Designing an antibody Fv against a Gracilibacillus thioredoxin family protein

The target was a thioredoxin family protein from Gracilibacillus.

Target sequence: MEDQRIDVYISDNNTECERLVDFLQEADISFTLKNTTENKQHLTDLQKNNIYLTPAIIIDDHYQVIGFQPDKIRRFLRK

Starting Fv, numbered sequentially along each chain: VH: QVQLKQSGPGLVQPGGSLSITCTVSGFSLTKYVVHWVRQSPGKGLEWLGVIWTDGSTNYNTPFTSRLSINKDNSKSQVFFKMNSLQSNDTAIYYCARALKYFGRAFNYWGQGTLVTVSA VL: DIQMTQSPVILSVSPGERVSFSCRASQSVSLGVHWYQQRTNGSPRLLIKYAEDRASGIPSRFSGSGSGTDFTLSINSVESEDIADYYCQQSWNYPFTFGAGTKLELK

Here is the predicted structure of the unmutated complex.
């Protein structure tokens, strides 16, 4: 089975971002962290997907979940 | 099973040094960070510092000159050392686990190590 | 440093009653408040993280709410095993700081 591509967009000083990352780590889910505060290109990439709020997660370059929504995230995970 | 087990109680003379070993099991020190917190009647629960997965540290400002936290990932051990103890350092010292990236909440705690600084 | 003020110092309730613990931050901490239970001679035990997220294995009678400066921990039906001290902790800014605690006792 191929691993899912999971991109997680966060910003500094945002407790909702902390909740999302905490959830993913506790669930032992592999992801790529993209901090929009540290790298403006990540913010630009997020906005090109018409997303203007962090946290956001993009799964397999297609499925988008905005905000901390663990039940929605689980629906897009393989397994 | 997640466990943090601390070395036993210490009796320290004024001006002496404190060393506590926190041995962890059920998780890797490469995935989780370890904090140190003490509890005393005078100041209650007091955050002392953290060691991150990469081995870097942050210390609470009053302790920066006398506190050193190190670890050995392969032995699953975190080492707490504090110098120049005085009577107001008498407390129960805890190691506690938090998550890698933010390290905010302490979801598992050691049993605590009572440290008494003789008057 | 951010000061965390807990009230009251002692809560005395009967078994089965609802109880609420108050925690107030000296400045906004967003959702960055966590709640711990500590039984006599025990280590702290995480109950609630990020104001409202119940930690793993914590009974559903425990709940948390609040954001900014005012936070509440609630037990909707107190049981005898809930006799303990309860602490809030902020994680918005270093150093992390704790409240002085609220003691829960049963009548």
């Amino acid at each position: 089975m191929e691993d899912q591509r999971i991109d997680v967009y966060i910003s500094d000083n945002n407790t909702e971002c902390e909740r999302l990352v905490d959830f993913l780590q506790e669930a032992d889910i592999s992801f790529t962290l993209k901090n929009t505060t540290e790298n403006k290109q990540h913010l630009t990439d997020l906005q090109k997907n018409n997303i203007y709020l962090t946290p956001a997660i993009i799964i397999d370059d297609h499925y988008q979940v905005i905000g901390f929504q663990p039940d929605k995230i689980r629906r897009f995970l393989r397994k | 099973q997640v466990q943090l087990k601390q070395s036993g109680p210490g009796l320290v003379q004024p001006g002496g040094s404190l060393s506590i070993t926190c041995t962890v099991s059920g998780f890797s020190l490469t995935k989780y960070v370890v904090h140190w917190v003490r509890q005393s009647p005078g100041k209650g629960l007091e955050w002392l510092g953290v060691i991150w997965t990469d081995g870097s540290t942050n210390y609470n400002t009053p302790f920066t000159s006398r506190l050193s936290i190190n670890k050995d990932n392969s032995k699953s051990q975190v080492f707490f050392k504090m110098n120049s103890l005085q009577s107001n350092d008498t407390a129960i010292y805890y190691c506690a686990r938090a998550l890698k990236y933010f390290g905010r909440a302490f979801n598992y705690w050691g049993q605590g190590t009572l440290v008494t600084v003789s008057a | 440093d951010i000061q965390m003020t807990q009230s009251p110092v002692i809560l005395s309730v009967s078994p089965g009653e609802r109880v609420s613990f108050s925690c107030r931050a000296s400045q906004s901490v967003s959702l960055g408040v966590h709640w711990y239970q500590q039984r006599t001679n025990g280590s702290p035990r995480l109950l609630i993280k990020y104001a409202e997220d119940r930690a793993s294995g914590i009974p559903s009678r425990f709940s948390g709410s609040g954001s900014g400066t005012d936070f509440t921990l609630s037990i909707n039906s107190v049981e005898s095993e809930d006799i303990a001290d309860y602490y809030c902790q902020q994680s918005w800014n270093y150093p992390f700081t704790f409240g002085a605690g609220t003691k829960l006792e049963l009548k």

All structures and binding outcomes here were computational predictions, and none was measured.

Trial 1. Changing heavy-chain Phe102 to Gly and Arg104 to Tyr, both in CDR-H3, was predicted to destabilize the complex severely. Phe102 had rested against target Glu18 and Val21, and Arg104 had formed a salt bridge with Glu18. The variant could not be placed reliably, perhaps because it lacked both a hydrophobic surface and a complementary charge.

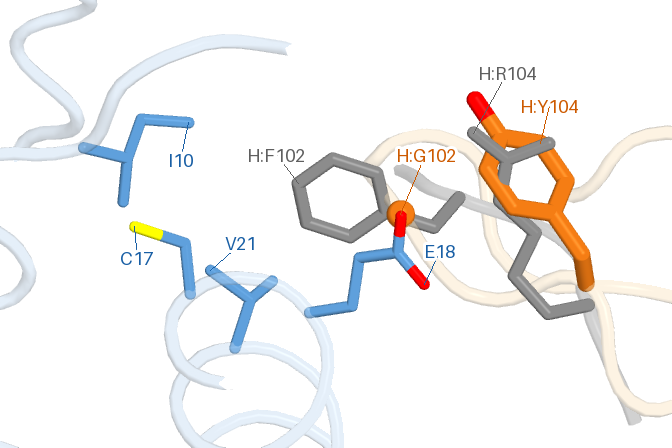
Heavy-chain Phe102 to Gly and Arg104 to Tyr near target Glu18 and Val21, with old side chains gray, new ones orange and target residues blue. The close-ups each come from a single predicted structure, whose polar contacts are dashed; the text counts only contacts that most of the models share.

Trial 2. With heavy-chain Tyr32 to Arg and light-chain Tyr50 to Ile, predicted binding was greatly reduced. Tyr32 had only grazed target Gln25, but Tyr50, in CDR-L2, had hydrogen-bonded to Glu18 and lain across Glu18, Arg19 and Asp22. No convincing binding mode emerged. Isoleucine has neither ring nor hydroxyl, making it the likelier cause, though the mutations were not separated.

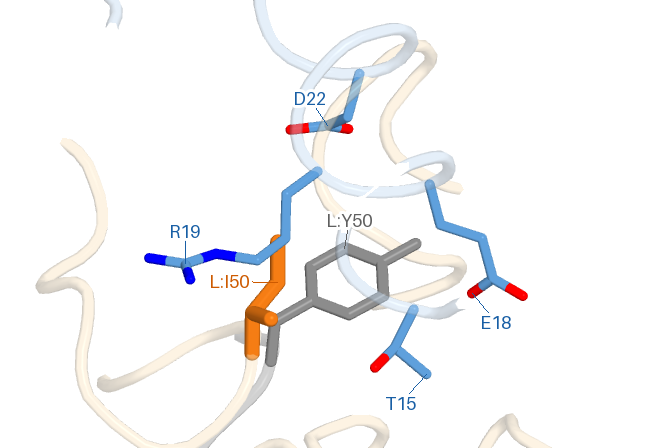
Light-chain Tyr50 to Ile, overlaid on the earlier pose, with target Glu18, Arg19 and Asp22.

Trial 3. Light-chain Trp92 to Phe, in CDR-L3, left predicted binding essentially unchanged. Tryptophan had covered target Asn13 and Thr15, whereas the smaller ring just brushed Thr15. A salt bridge from heavy-chain Lys31 to target Asp28 also disappeared. Neither interaction seemed critical, and the starting sequence remained the working design.

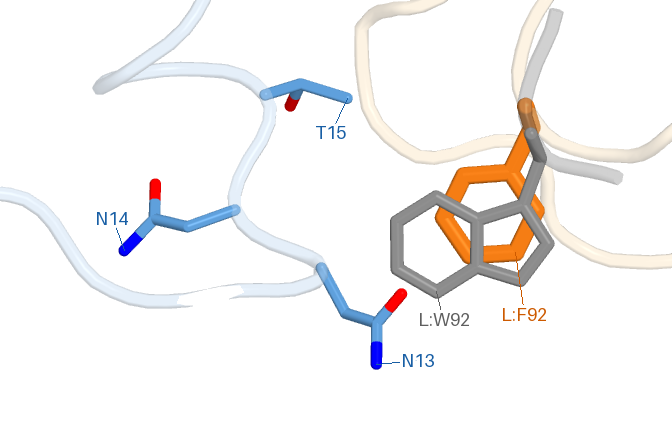
Light-chain Trp92 to Phe beside target Asn13 and Thr15.

Trial 4. A variant carrying light-chain Glu52 to Val and Asp53 to Trp was predicted to bind far more weakly. Both CDR-L2 carboxylates had formed salt bridges with target Arg19, and without them the Fv's position was uncertain. Hydrophobic side chains probably made poor partners for that positive charge.

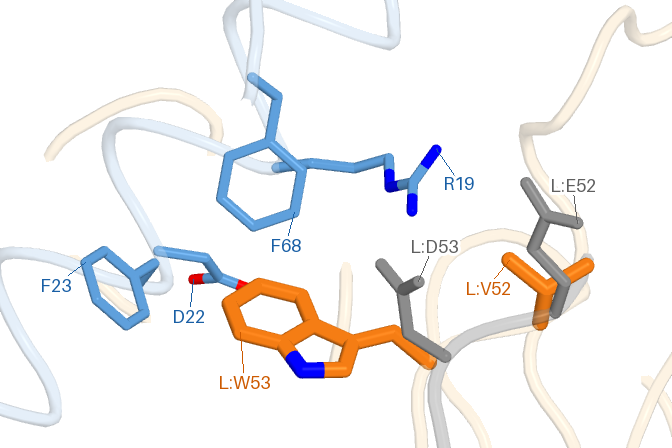
Light-chain Glu52 to Val and Asp53 to Trp near target Arg19, Asp22, Phe23 and Phe68.

Trial 5. Predicted binding fell sharply with heavy-chain Phe102 to Asn and light-chain Leu31 to Phe. The first removed the ring against target Glu18 and Val21. The second enlarged a CDR-L1 residue that had touched target Glu16 and hydrogen-bonded through its backbone to Thr15. Without a dependable model of the complex, lost packing could not be distinguished from crowding.

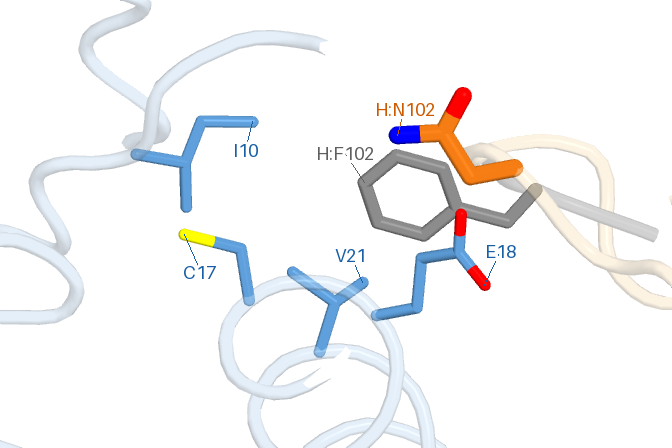
Heavy-chain Phe102 to Asn with target Ile10, Cys17, Glu18 and Val21.

Trial 6. Heavy-chain Tyr101 to Met, together with light-chain Leu31 to Phe, was predicted to destabilize the complex greatly. Tyr101, in CDR-H3, had lain on a largely hydrophobic patch of target Val21, Gln25, Phe31 and Leu33, which a flexible methionine might cover less well. The pose was again unresolved, so the light-chain mutation shared with trial 5 was also suspect.

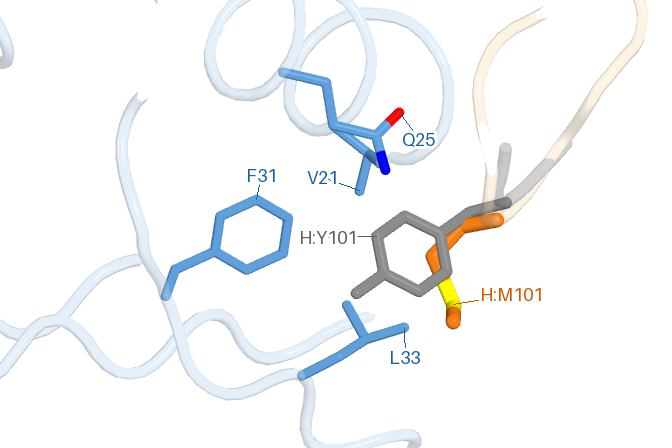
Heavy-chain Tyr101 to Met with target Val21, Gln25, Phe31 and Leu33.

Trial 7. Heavy-chain Leu99 to Phe, in CDR-H3, was predicted to stabilize the complex. Leucine had contacted target Asp22 and Gln25, and the ring extended along the helix to Glu26 as well. Backbone hydrogen bonds appeared between heavy-chain Tyr101 and target Gln25, and between light-chain Ser56 and target Glu26. The broader side chain apparently seated the Fv better, and this became the working design.

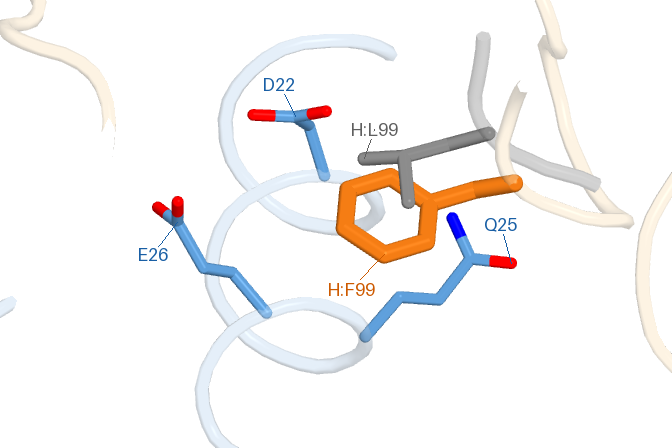
Heavy-chain Leu99 to Phe against target Asp22, Gln25 and Glu26.

Trial 8. Returning heavy-chain Phe99 to Leu while changing Lys100 to Glu greatly reduced predicted binding. Leucine fell short of target Glu26, and the backbone hydrogen bonds from heavy-chain positions 100 and 101 to target Gln25 vanished. Light-chain Leu31 also lost its bond to target Thr15. The drop exceeded the gain in trial 7, suggesting that glutamate added a penalty, possibly through repulsion from this acidic helix.

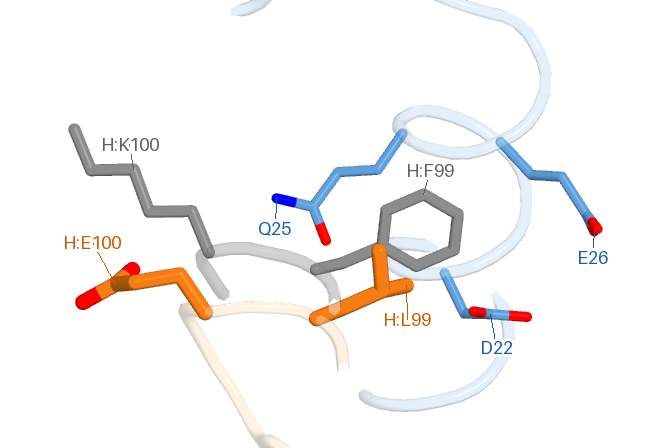
Heavy-chain Phe99 to Leu and Lys100 to Glu near target Asp22, Gln25 and Glu26.

Trial 9. Heavy-chain Tyr101 to Phe and light-chain Tyr50 to Asn gave a design predicted to bind much more weakly. The first kept the ring that had covered the patch around target Phe31, removing only its hydroxyl. The second removed the ring spanning target Glu18, Arg19 and Asp22. That larger change seemed the more probable cause, but there was no trustworthy pose to check.

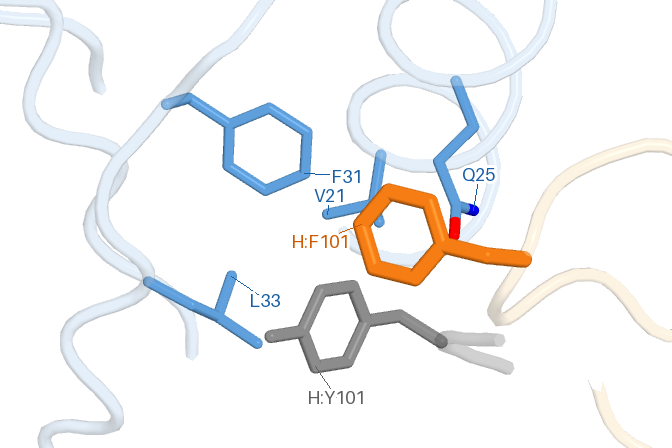
Heavy-chain Tyr101 to Phe, overlaid on the earlier pose, with target Val21, Gln25, Phe31 and Leu33.

Trial 10. With heavy-chain Arg104 to Leu and light-chain Asp53 to Arg, predicted binding was reduced. Leucine scarcely reached target Glu18, and Arg53 lay against target Phe23 and Phe68 instead of pairing with Arg19. Light-chain Leu31 gained contact with Arg19, but the new packing apparently did not compensate for the missing salt bridges.

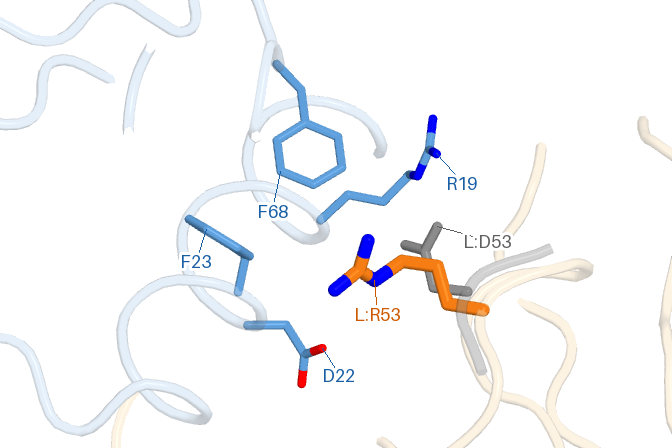
Light-chain Asp53 to Arg with target Arg19, Asp22, Phe23 and Phe68.

Trial 11. Heavy-chain Phe99 to Ile and Lys100 to Gly were together predicted to destabilize the complex. Isoleucine only skimmed target Asp22, glycine lost the backbone hydrogen bond to Gln25, and heavy-chain Tyr101 came away from target Gln25 and Phe31. A shorter, branched side chain next to a flexible glycine may have loosened the loop.

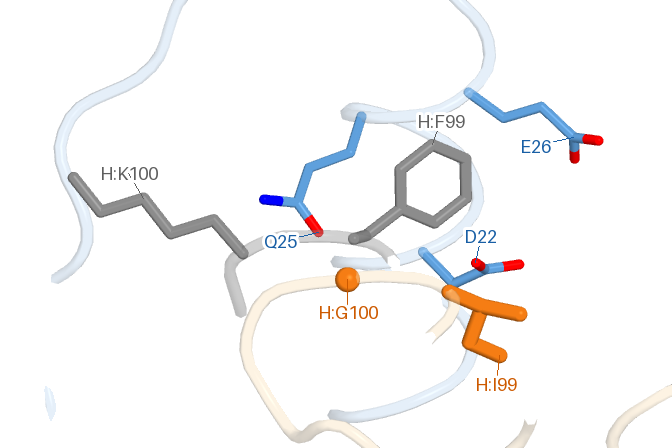
Heavy-chain Phe99 to Ile and Lys100 to Gly near target Asp22, Gln25 and Glu26.

Trial 12. The combination of heavy-chain Phe99 to Thr and Lys100 to Phe was predicted to bind more weakly. Threonine made little contact with the helix, while the new ring at 100 settled on target Val21 and Gln25. Heavy-chain Tyr101 left those residues for target Ile10 and Asn35. Moving the ring one position along therefore seemed to displace a useful neighbor.

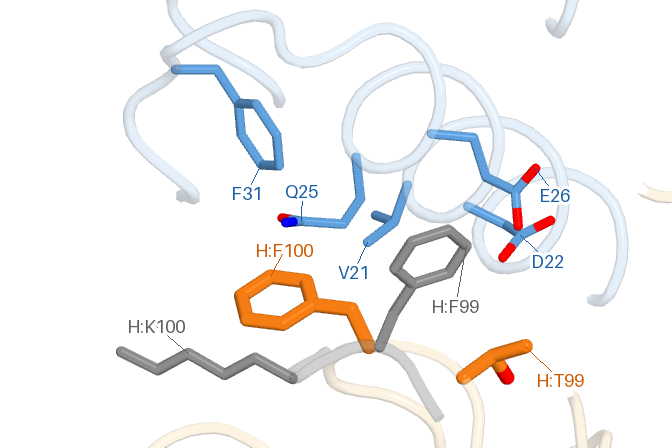
Heavy-chain Phe99 to Thr and Lys100 to Phe near target Val21, Asp22 and Gln25.

Trial 13. For heavy-chain Phe99 to Tyr with Tyr101 to Ala, predicted binding dropped steeply. Position 99 stayed aromatic, but alanine could hardly cover target Val21, Gln25, Phe31 and Leu33 as tyrosine had. No clear binding mode was found, and uncovering that patch was the most plausible reason.

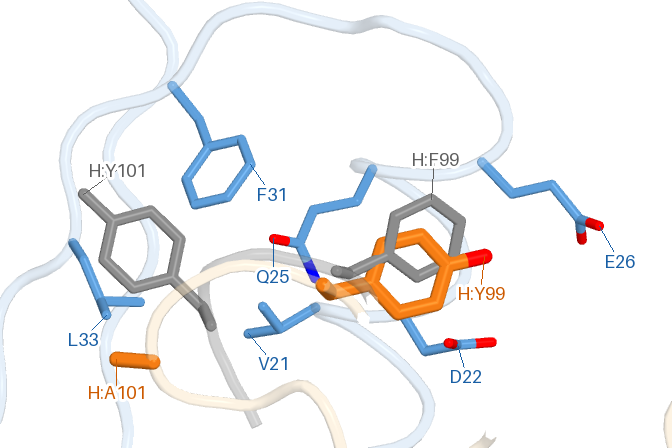
Heavy-chain Phe99 to Tyr and Tyr101 to Ala, overlaid on the earlier pose, with target Val21, Gln25, Glu26, Phe31 and Leu33.

Trial 14. Heavy-chain Val33 to Ile and Ala105 to Tyr improved predicted binding. Neither original residue had consistently touched the target, and Ile33, in CDR-H1, still did not. Tyr105, in CDR-H3, lay against target Asp22 and hydrogen-bonded to it, while heavy-chain Phe99 and light-chain Lys49 gave up their packing there. Light-chain Leu31 lost its bond to target Thr15. The tyrosine offered the visible explanation, though an indirect effect of isoleucine remained possible. Both entered the working design.

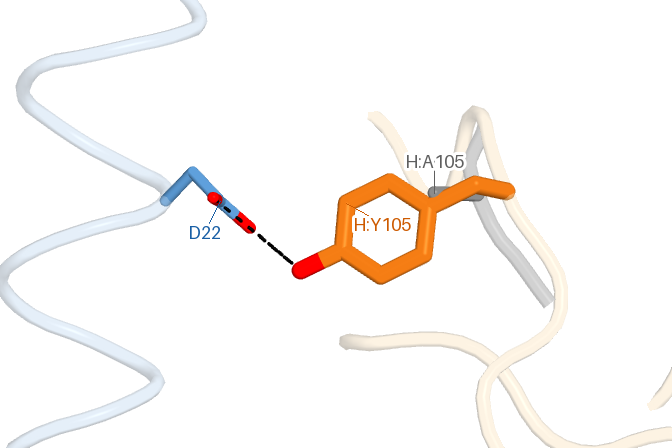
Heavy-chain Ala105 to Tyr beside target Asp22.

Trial 15. Changing heavy-chain Tyr105 to Trp and light-chain Asp53 to Asn was predicted to destabilize the complex substantially. Tryptophan preserved the packing and hydrogen bond to target Asp22, but neutral asparagine lost the salt bridge to Arg19, and light-chain Ser30 stopped packing against target Thr15. The missing charge probably mattered, although the contacts did not fully explain so large a drop.

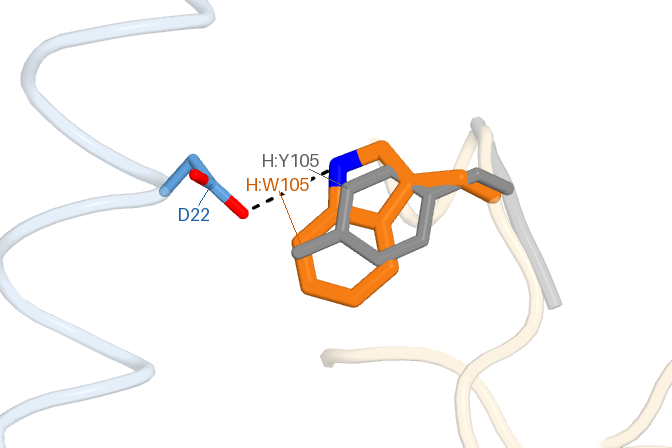
Heavy-chain Tyr105 to Trp beside target Asp22.

Trial 16. Predicted binding was reduced by heavy-chain Phe102 to Asn with light-chain Ser56 to Asn. Position 56 remained marginal to target Glu26. Asn102 stayed against target Glu18 and Val21 and hydrogen-bonded to the Glu18 backbone, but no longer reached Ile10. Heavy-chain Arg104 lost its salt bridge to Glu18, and Tyr101 lost Val21, suggesting that the phenylalanine had also supported its neighbors.

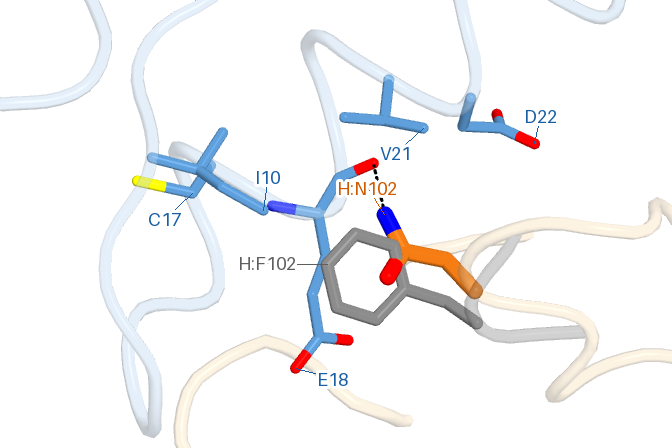
Heavy-chain Phe102 to Asn with target Ile10, Glu18 and Val21.

Trial 17. With heavy-chain Phe99 to Tyr and light-chain Ser30 to Gln, the Fv was predicted to bind more tightly. Tyrosine retained the packing on target Gln25 and Glu26. Glutamine, in CDR-L1, kept serine's contacts with target Thr15 and added hydrogen bonds to the backbone of Asn13 and Thr15. Light-chain Leu31 regained target Thr15 and Glu16, although heavy-chain Tyr101 lost Val21. The longer polar side chain may have secured this end of the helix, but its effect was not isolated. Both mutations joined the working design.

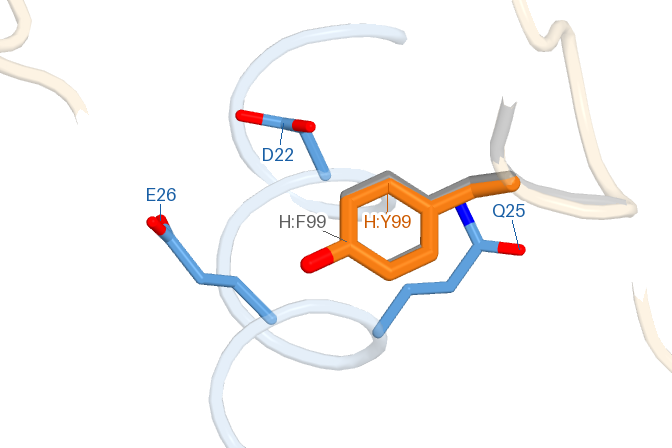
Heavy-chain Phe99 to Tyr near target Asp22, Gln25 and Glu26.

Trial 18. Light-chain Tyr50 to Arg greatly reduced predicted binding. Arginine formed salt bridges with target Glu18 and Asp22, but sat close to the like-charged Arg19 and lost tyrosine's packing on Arg19 and Asp22. Heavy-chain Arg104 lost Glu18, and Tyr105 no longer packed against Asp22. Gains elsewhere, including a bridge from heavy-chain Lys31 to target Asp28, did not compensate. Arginine apparently competed for acids that already had partners.

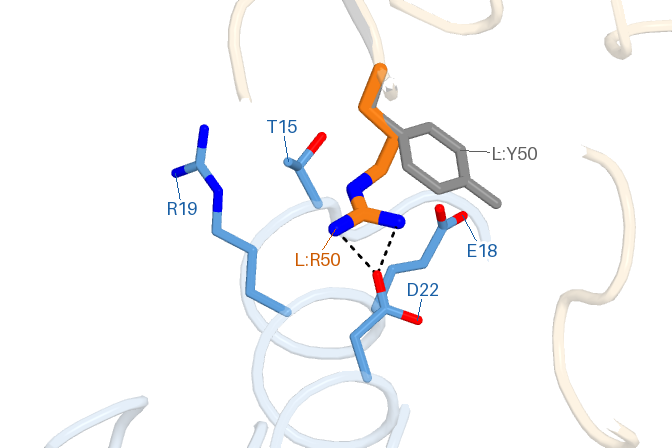
Light-chain Tyr50 to Arg, with the old binder overlaid on the new pose, near target Glu18, Arg19 and Asp22.

The best design came from trial 17. It carried heavy-chain Val33 to Ile, Leu99 to Tyr and Ala105 to Tyr, plus light-chain Ser30 to Gln. Its interface was modelled with confidence, and it was predicted to bind far more tightly than the starting Fv.

Final sequence: VH: QVQLKQSGPGLVQPGGSLSITCTVSGFSLTKYIVHWVRQSPGKGLEWLGVIWTDGSTNYNTPFTSRLSINKDNSKSQVFFKMNSLQSNDTAIYYCARAYKYFGRYFNYWGQGTLVTVSA VL: DIQMTQSPVILSVSPGERVSFSCRASQSVQLGVHWYQQRTNGSPRLLIKYAEDRASGIPSRFSGSGSGTDFTLSINSVESEDIADYYCQQSWNYPFTFGAGTKLELK

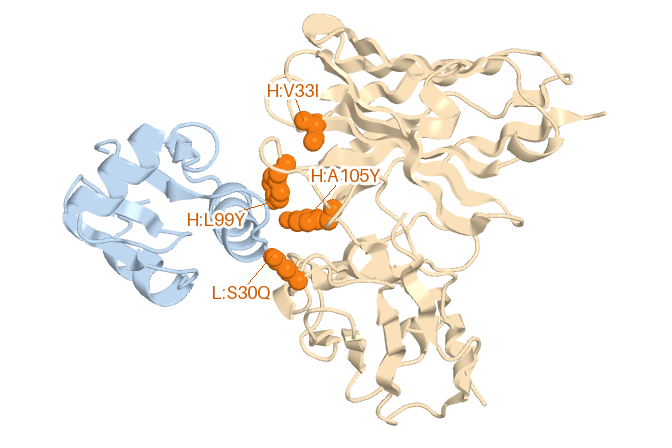
The final complex, with the target pale blue, the binder pale orange and side chains that differ from the start as orange spheres.

Against this target, the predictions favored aromatic side chains along the helix from Thr15 to Glu26 and the patch beside it. Heavy-chain position 99 suited phenylalanine or tyrosine over target Gln25 and Glu26. Heavy-chain Tyr101 covered target Phe31 and Leu33, Phe102 covered target Ile10 and Val21, and Tyr105 supplied a ring and a hydrogen bond for target Asp22. Light-chain Tyr50 spanned target Glu18, Arg19 and Asp22, and every variant replacing it fared much worse.

Around those rings, the predictions favored matched charges: heavy-chain Arg104 for target Glu18, light-chain Glu52 and Asp53 for target Arg19, and light-chain framework Lys49 for target Asp22 and Glu26. Hydrogen bonds completed the interface, from light-chain Gln30 and Leu31 near target Thr15, and from the backbone of heavy-chain Lys100 and Tyr101 to target Gln25. Light-chain position 92 tolerated a smaller ring.

The predictions argued against shrinking the central aromatics, removing the acids facing target Arg19, placing a positive charge beside it, or replacing heavy-chain Lys100. Most of that evidence came from paired mutations, so it supported the overall pattern more firmly than any single substitution.